# Reshaping a minibinder against a DUF2948 protein

The starting design is a 67-residue minibinder that lays two helices and a tail across its target, a DUF2948 domain-containing protein from Oceanibaculum. All structures and outcomes here come from computational prediction, not measurement.

Target: MTDFRPLKLRGEDAEDMVVIAACLQDAVVPVEDIVFRPGSEHAPGEFVMVAQRFRWEMLGPDEKPVEGDRYERVLCGVTFPGVHRVRLSDIDRRWDRDELLNLLTLVATEEQGAARIDLVFAGNKAIRLEVARPACALEDYGQPWPTIFRPRHPVAG

Starting binder: MKFPPDDAEAFFERFKRMQERFGGPSDSEELRRFAKGFISALQQNLRLAEEYRENEDFFSSFREDEI

In silico complex, binder last:
């Protein structure tokens, strides 16, 4: 029997963002727990969210979660440094502060001295972070709680 | 640079470095067992990322708003 081990990761490039995306797959992110701290002349901006992270580490190798079965979630602080600009995409809607977002993936792109990180949520919603370089700090906190696995994974539609 | 979907060793080695940068312990056997649970998520996430890139025009109207 393995005691709870908090996930603690610091990513510093685009390949690290692939690992971060996998760890955060299917996390629930309340809109009210998203904070952007704009930069100043002397300090870059910072984007922070609190994710209710699905504890993928409970699974064995090659195991997939079963819909309707019981698993766990844990609170997870996620910080993106060096954010110049935050942009929102929603085809039909402004974002409600009471809304819970289902994080599907995170896609880092680097081009010609610029970078962005796209946080992609269910329901055709995305947040684009314009960054100097892809980077992220991720840390679990608190204790896990039980949840029922009910995945939804359309990126579009 | 990308992971192949079934390259668990590359995933583990990067996971280990990311934890070490945070300042955590680096017992490789324990970390490997811990990291193996994310393999299913990684494989699906690579497909989701590819799907997003193929459908980025569907999200084409990014706007600057406060959150």
């Amino acid at each position: 029997m393995t005691d709870f081990r908090p996930l603690k990761l610091r990513g510093e490039d685009a390949e690290d963002m692939v690992v971060i995306a996998a760890c955060l797959q299917d996390a629930v992110v309340p809109v009210e727990d998203i904070v952007f701290r704009p930069g100043s002349e002397h300090a870059p901006g910072e984007f922070v969210m609190v994710a209710q992270r699905f504890r993928w580490e409970m699974l064995g190798p090659d195991e997939k979660p079963v819909e309707g079965d019981r698993y766990e979630r844990v609170l997870c602080g996620v910080t993106f440094p060096g954010v110049h600009r935050v942009r929102l995409s929603d085809i039909d809607r402004r974002w409600d502060r009471d809304e819970l977002l289902n994080l599907l993936t995170l896609v880092a792109t680097e081009e010609q001295g610029a970078a962005r990180i796209d946080l992609v949520f269910a329901g055709n919603k995305a947040i684009r972070l314009e960054v100097a370089r892809p980077a992220c700090a991720l840390e679990d906190y608190g204790q896990p709680w039980p949840t029922i696995f009910r995945p939804r994974h359309p990126v579009a539609g | 640079m990308k992971f192949p979907p079934d390259d668990a060793e590359a995933f583990f080695e990067r996971f280990k470095r990311m934890q070490e940068r945070f300042g955590g312990p680096s017992d490789s056997e324990e970390l490997r067992r811990f990291a193996k649970g994310f393999i299913s998520a990684l494989q699906q996430n690579l497909r989701l990322a590819e799907e997003y890139r193929e459908n980025e025009d569907f999200f084409s109207s990014f706007r600057e708003d406060e959150i």

The first helix covers target L9, D16 and V19. The second runs past target W56 and A22 toward V107, and the tail follows the target strand around L88. Replacements always refer to the binder, and each step is compared with the parent sequence, the best design so far.

## F3L + A41G + R63K

What happens when binder F3 (on target V18 and V19), A41 (on target Q25 and W56) and R63 (backbone-bonded to target L88) all shrink? Predicted binding is greatly reduced. No reliable pose emerges to explain why, though glycine may loosen the second helix.

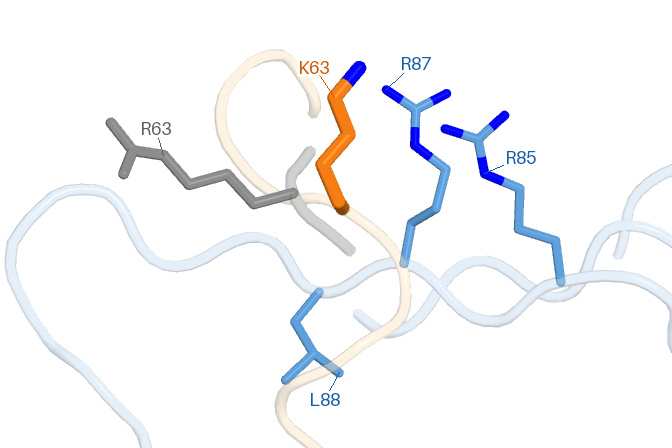
R63K overlaid on the parent pose near target R85, R87 and L88, with the old side chain gray, the new orange and the target blue. Dashes in these pictures mark polar contacts in a single prediction; a bond that most other predictions lack is treated as absent in the text.

## K36D + N45Y + I67E

Binder K36 touches target P61, binder N45 hydrogen-bonds around target Q25 and T105, and binder I67 meets target I34, F47 and L88. How do two acids and a tyrosine fare? The variant ranks far lower and cannot be placed with confidence. Crowding at 45 or charge in a hydrophobic patch could be responsible.

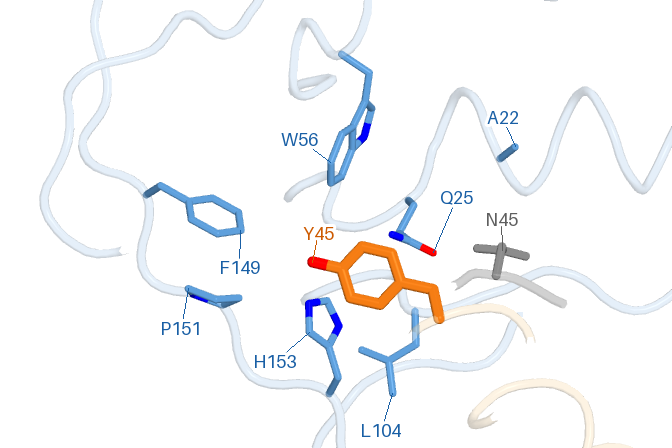
N45Y overlaid on the parent pose near target A22, Q25 and L104.

## G37W + N45T + R63D

What if binder G37, grazing target W56, grows while the hydrogen-bonding N45 and R63 change? Predicted binding is reduced. Binder W37 reaches target W56 and D63 keeps the backbone bond, but T45 loses the asparagine's hydrogen bonds, a plausible cost.

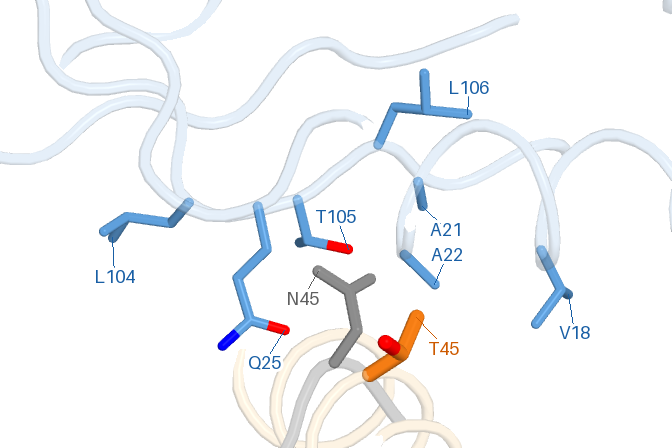
N45T beside target A21, Q25 and T105.

## Q19E + R21E + I67V

Binder Q19 skims target R5, binder R21 pairs with target E12 and D16, and binder I67 fills its hydrophobic patch. What do added acids and a shorter side chain do? Predicted binding is essentially unchanged. New salt bridges, from binder E19 and R17 to target R5 and D16, may offset those lost.

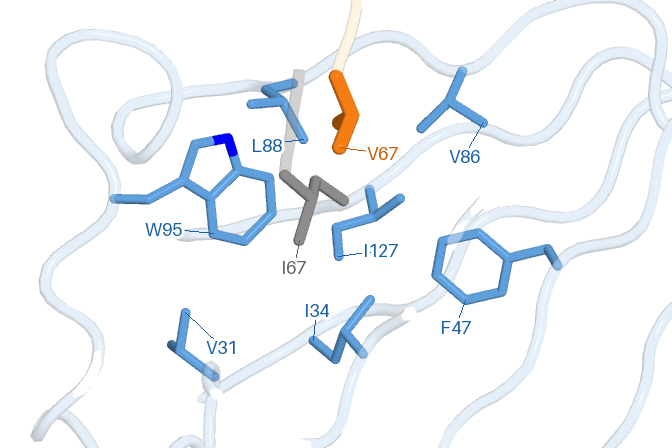
I67V near target I34, F47 and L88.

## F3W + N45A + S61A

What comes of enlarging binder F3, on target V18 and V19, while trimming the hydrogen-bonding N45 and the lightly engaged S61? Predicted binding is improved, and this becomes the parent sequence. Binder W3 keeps the same partners, while A45 rests on target A21 and bonds to target T105 through its backbone. A compact helix former may suit this spot, though no replacement is tested alone.

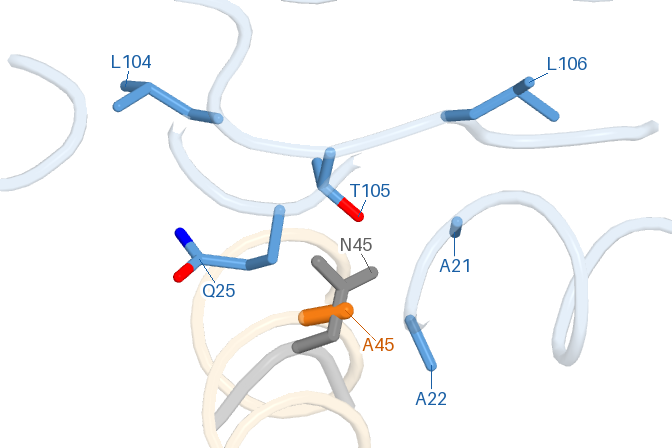
N45A beside target A21, Q25 and T105.

## M18Y + F38V + L48H

Binder M18 nestles among target L9, V19 and I20, binder F38 meets target C23 and W56, and binder L48 lies on target L104. How do different shapes fare? The predicted loss is large. Binder Y18 retains only target D16, and V38 loses target L7 and C23, suggesting poorer hydrophobic fit.

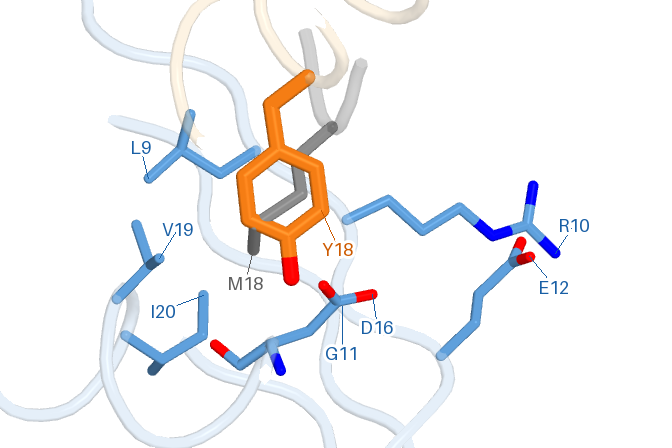
M18Y among target L9, D16, V19 and I20.

## F38Q + I39Q + Y52I

What about replacing binder F38 (on target W56), I39 (brushing target D62) and Y52 (on target V107, hydrogen-bonded to target D118)? The variant is predicted to bind far more weakly. Losing two aromatic rings may be the cause, but there is no dependable pose to check.

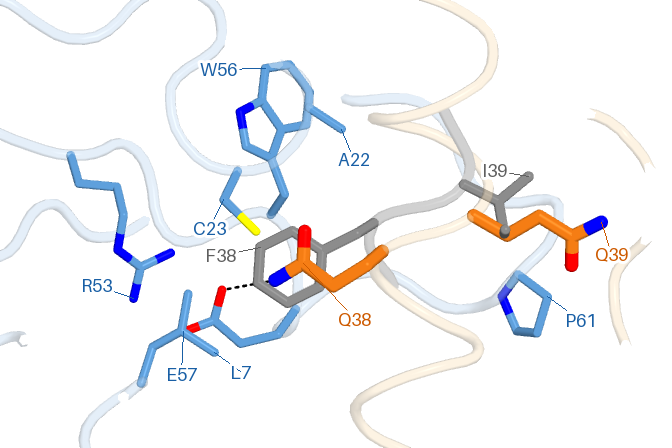
F38Q + I39Q near target C23, W56 and P61.

## R21K + F22R + F62Q

Binder R21 pairs with target E12 and D16, binder F22 covers target K8 and L9, and binder F62 lies along target R87 to S89. How much do these contacts matter? Predicted binding holds about level. None of the new residues keeps a stable contact, although fresh ones from binder Q19 and E20 may compensate.

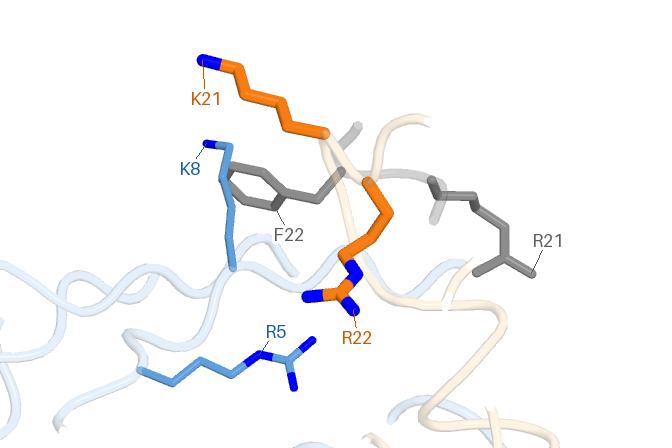
R21K + F22R near target R5 and K8, with the parent overlaid on the new pose.

## F22G + F34W + D57E

What follows when binder F22 gives up its ring on target K8 and L9, F34 grows against target R5, L7 and E57, and the unengaged binder D57 lengthens? The design ranks higher and becomes the parent sequence. Binder W34 keeps its partners, G22 makes only glancing contact, and Q19 now reaches target P6 and L7. The combination may seat the first helix more snugly.

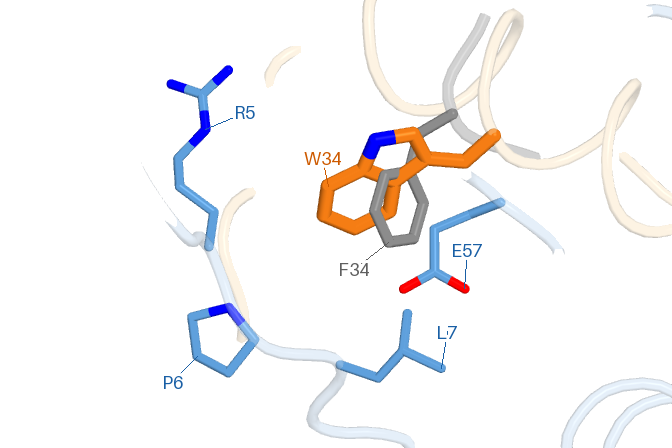
F34W against target R5, L7 and E57.

## S26L + Q44R + D65N

Does it matter if the free binder S26 changes along with Q44 (on target Q25) and D65 (on target L88)? The ranking hardly moves. Binder R44 and N65 gain hydrogen bonds to target Q25 and V86, perhaps merely replacing bonds to water.

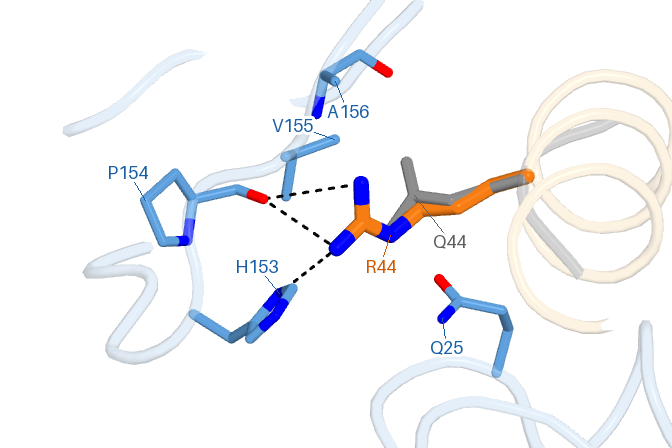
Q44R near target Q25 and H153.

## A45M + A61S + E64T

Binder A45 sits on target A21, binder A61 grazes target L88, and binder E64 touches target R85. What does replacing them bring? A large predicted loss. All three find new contacts, with binder M45 reaching target Q25 and T105, but neighboring ones disappear. The longer side chain may wedge the helix away.

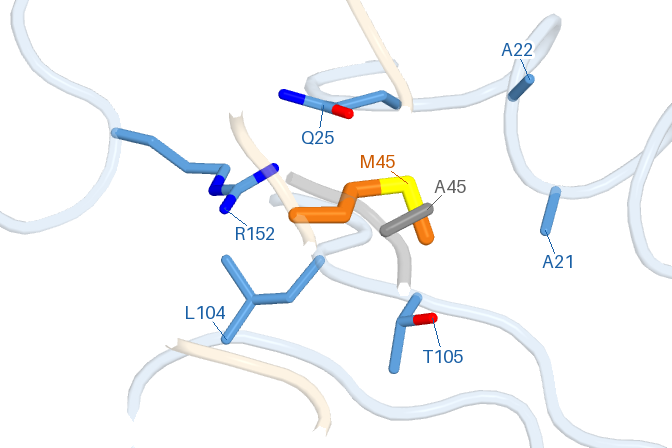
A45M beside target A21, Q25 and T105.

## R14Y + G24N + A41N

What if binder R14 (salt-bridged to target D13 and D16), G24 (near target K8) and A41 (against target A22, Q25 and W56) change together? This is predicted to diminish binding. Binder N24 meets target K8 and N41 bonds to target A22, but Y14 loses the salt bridges, which may matter more.

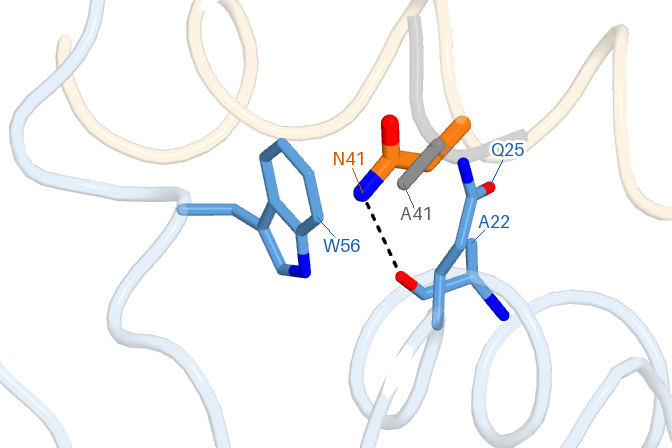
A41N against target A22, Q25 and W56.

## E30M + F38Y + D65L

How does the design respond to replacing binder E30 (paired with target R5), F38 (on target W56) and D65 (on target L88)? Predicted binding stays much the same. Binder M30 loses the salt bridge and L65 adds packing. Binder Y38 keeps the ring's contacts and bonds to target R53 and E57, so either ring seems acceptable.

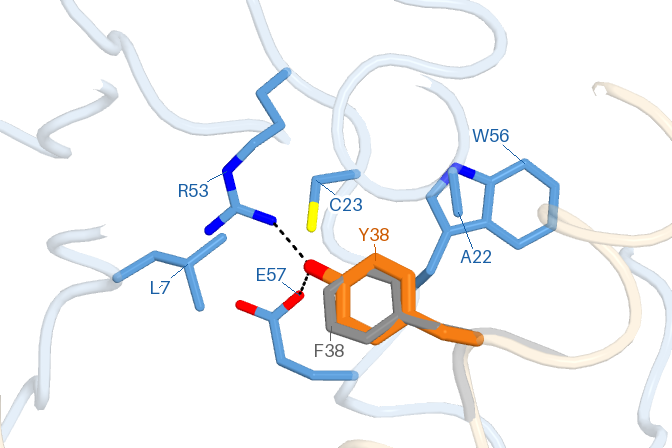
F38Y among target C23, R53, W56 and E57.

## K36R + L48Y + R53Y

Binder K36 touches target P61, binder L48 covers target L104 and T105, and binder R53 skims target V107. Does extra bulk make a difference? The variant ranks about level. Binder Y53 engages target V107 and T109, but binder E56 loses its salt bridges, possibly an even trade.

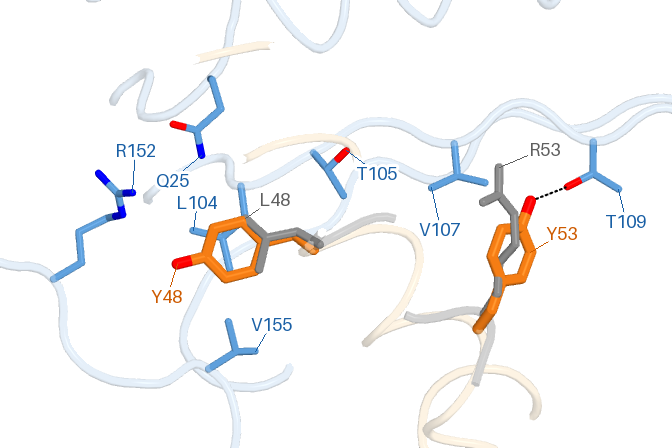
L48Y + R53Y near target L104, T105, V107 and T109.

## R14N + F15N + A49N

How does asparagine do in place of binder R14 (paired with target D13 and D16), F15 (on target L7, L9 and V19) and A49 (near target T105)? Predicted binding falls sharply. Binder N49 gains hydrogen bonds, but N14 and N15 scarcely reach the target, probably loosening the first helix's hold.

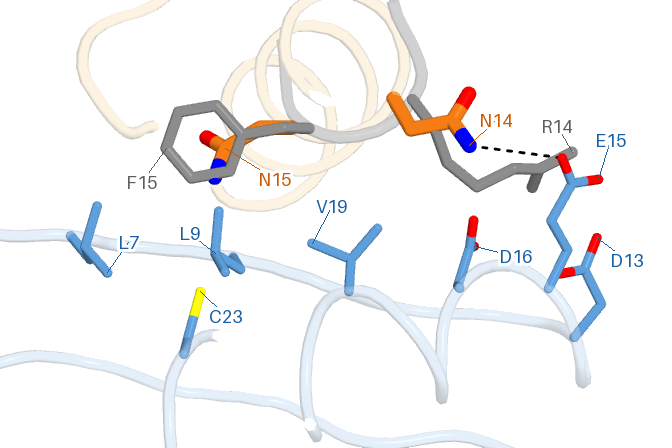
R14N + F15N near target L9, D13, D16 and V19.

## K2R + R53L + E56D

What about changing the free binder K2, along with R53 (skimming target V107) and E56 (paired with target R116 and R128)? There is no clear predicted change. Binder L53 settles on target V107 while D56 disengages, suggesting those salt bridges are replaceable.

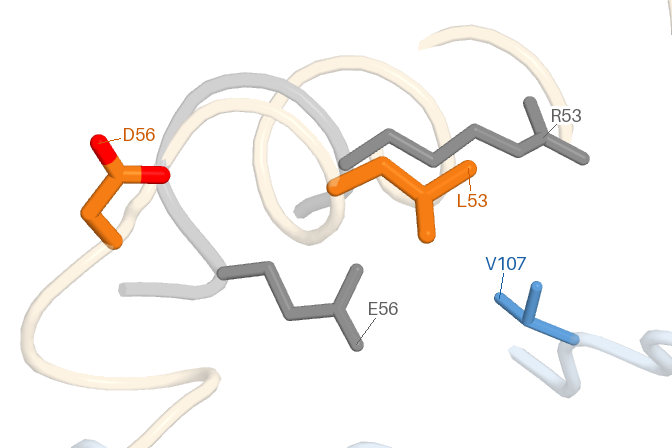
R53L + E56D near target V107, with the parent overlaid on the new pose.

## F3W + F22G + F34W + N45A + D57E + S61A

The best design carries these six replacements. It ranks far above the start, and its interface is predicted with confidence.

Final binder: MKWPPDDAEAFFERFKRMQERGGGPSDSEELRRWAKGFISALQQALRLAEEYRENEEFFSAFREDEI

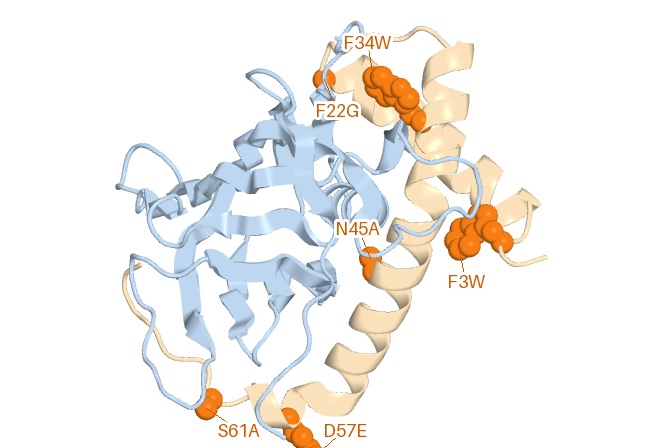
The final complex, with the target pale blue, the binder pale orange and changed side chains as orange spheres.

On the binder's first helix, the predictions favor R14 facing the target's acids, with hydrophobic F15 and M18 beside it. On the second, they favor aromatics at 34, 38 and 52 and alanine at the close-fitting 41 and 45. Because replacements come in groups, each preference is an inference.

Binder positions 21, 22, 53, 56, 62 and 65 appear more forgiving. The predictions argue against bulky or branched residues at 45, removing the ring at 38, and short polar residues at 14 and 15, even when new hydrogen bonds form elsewhere.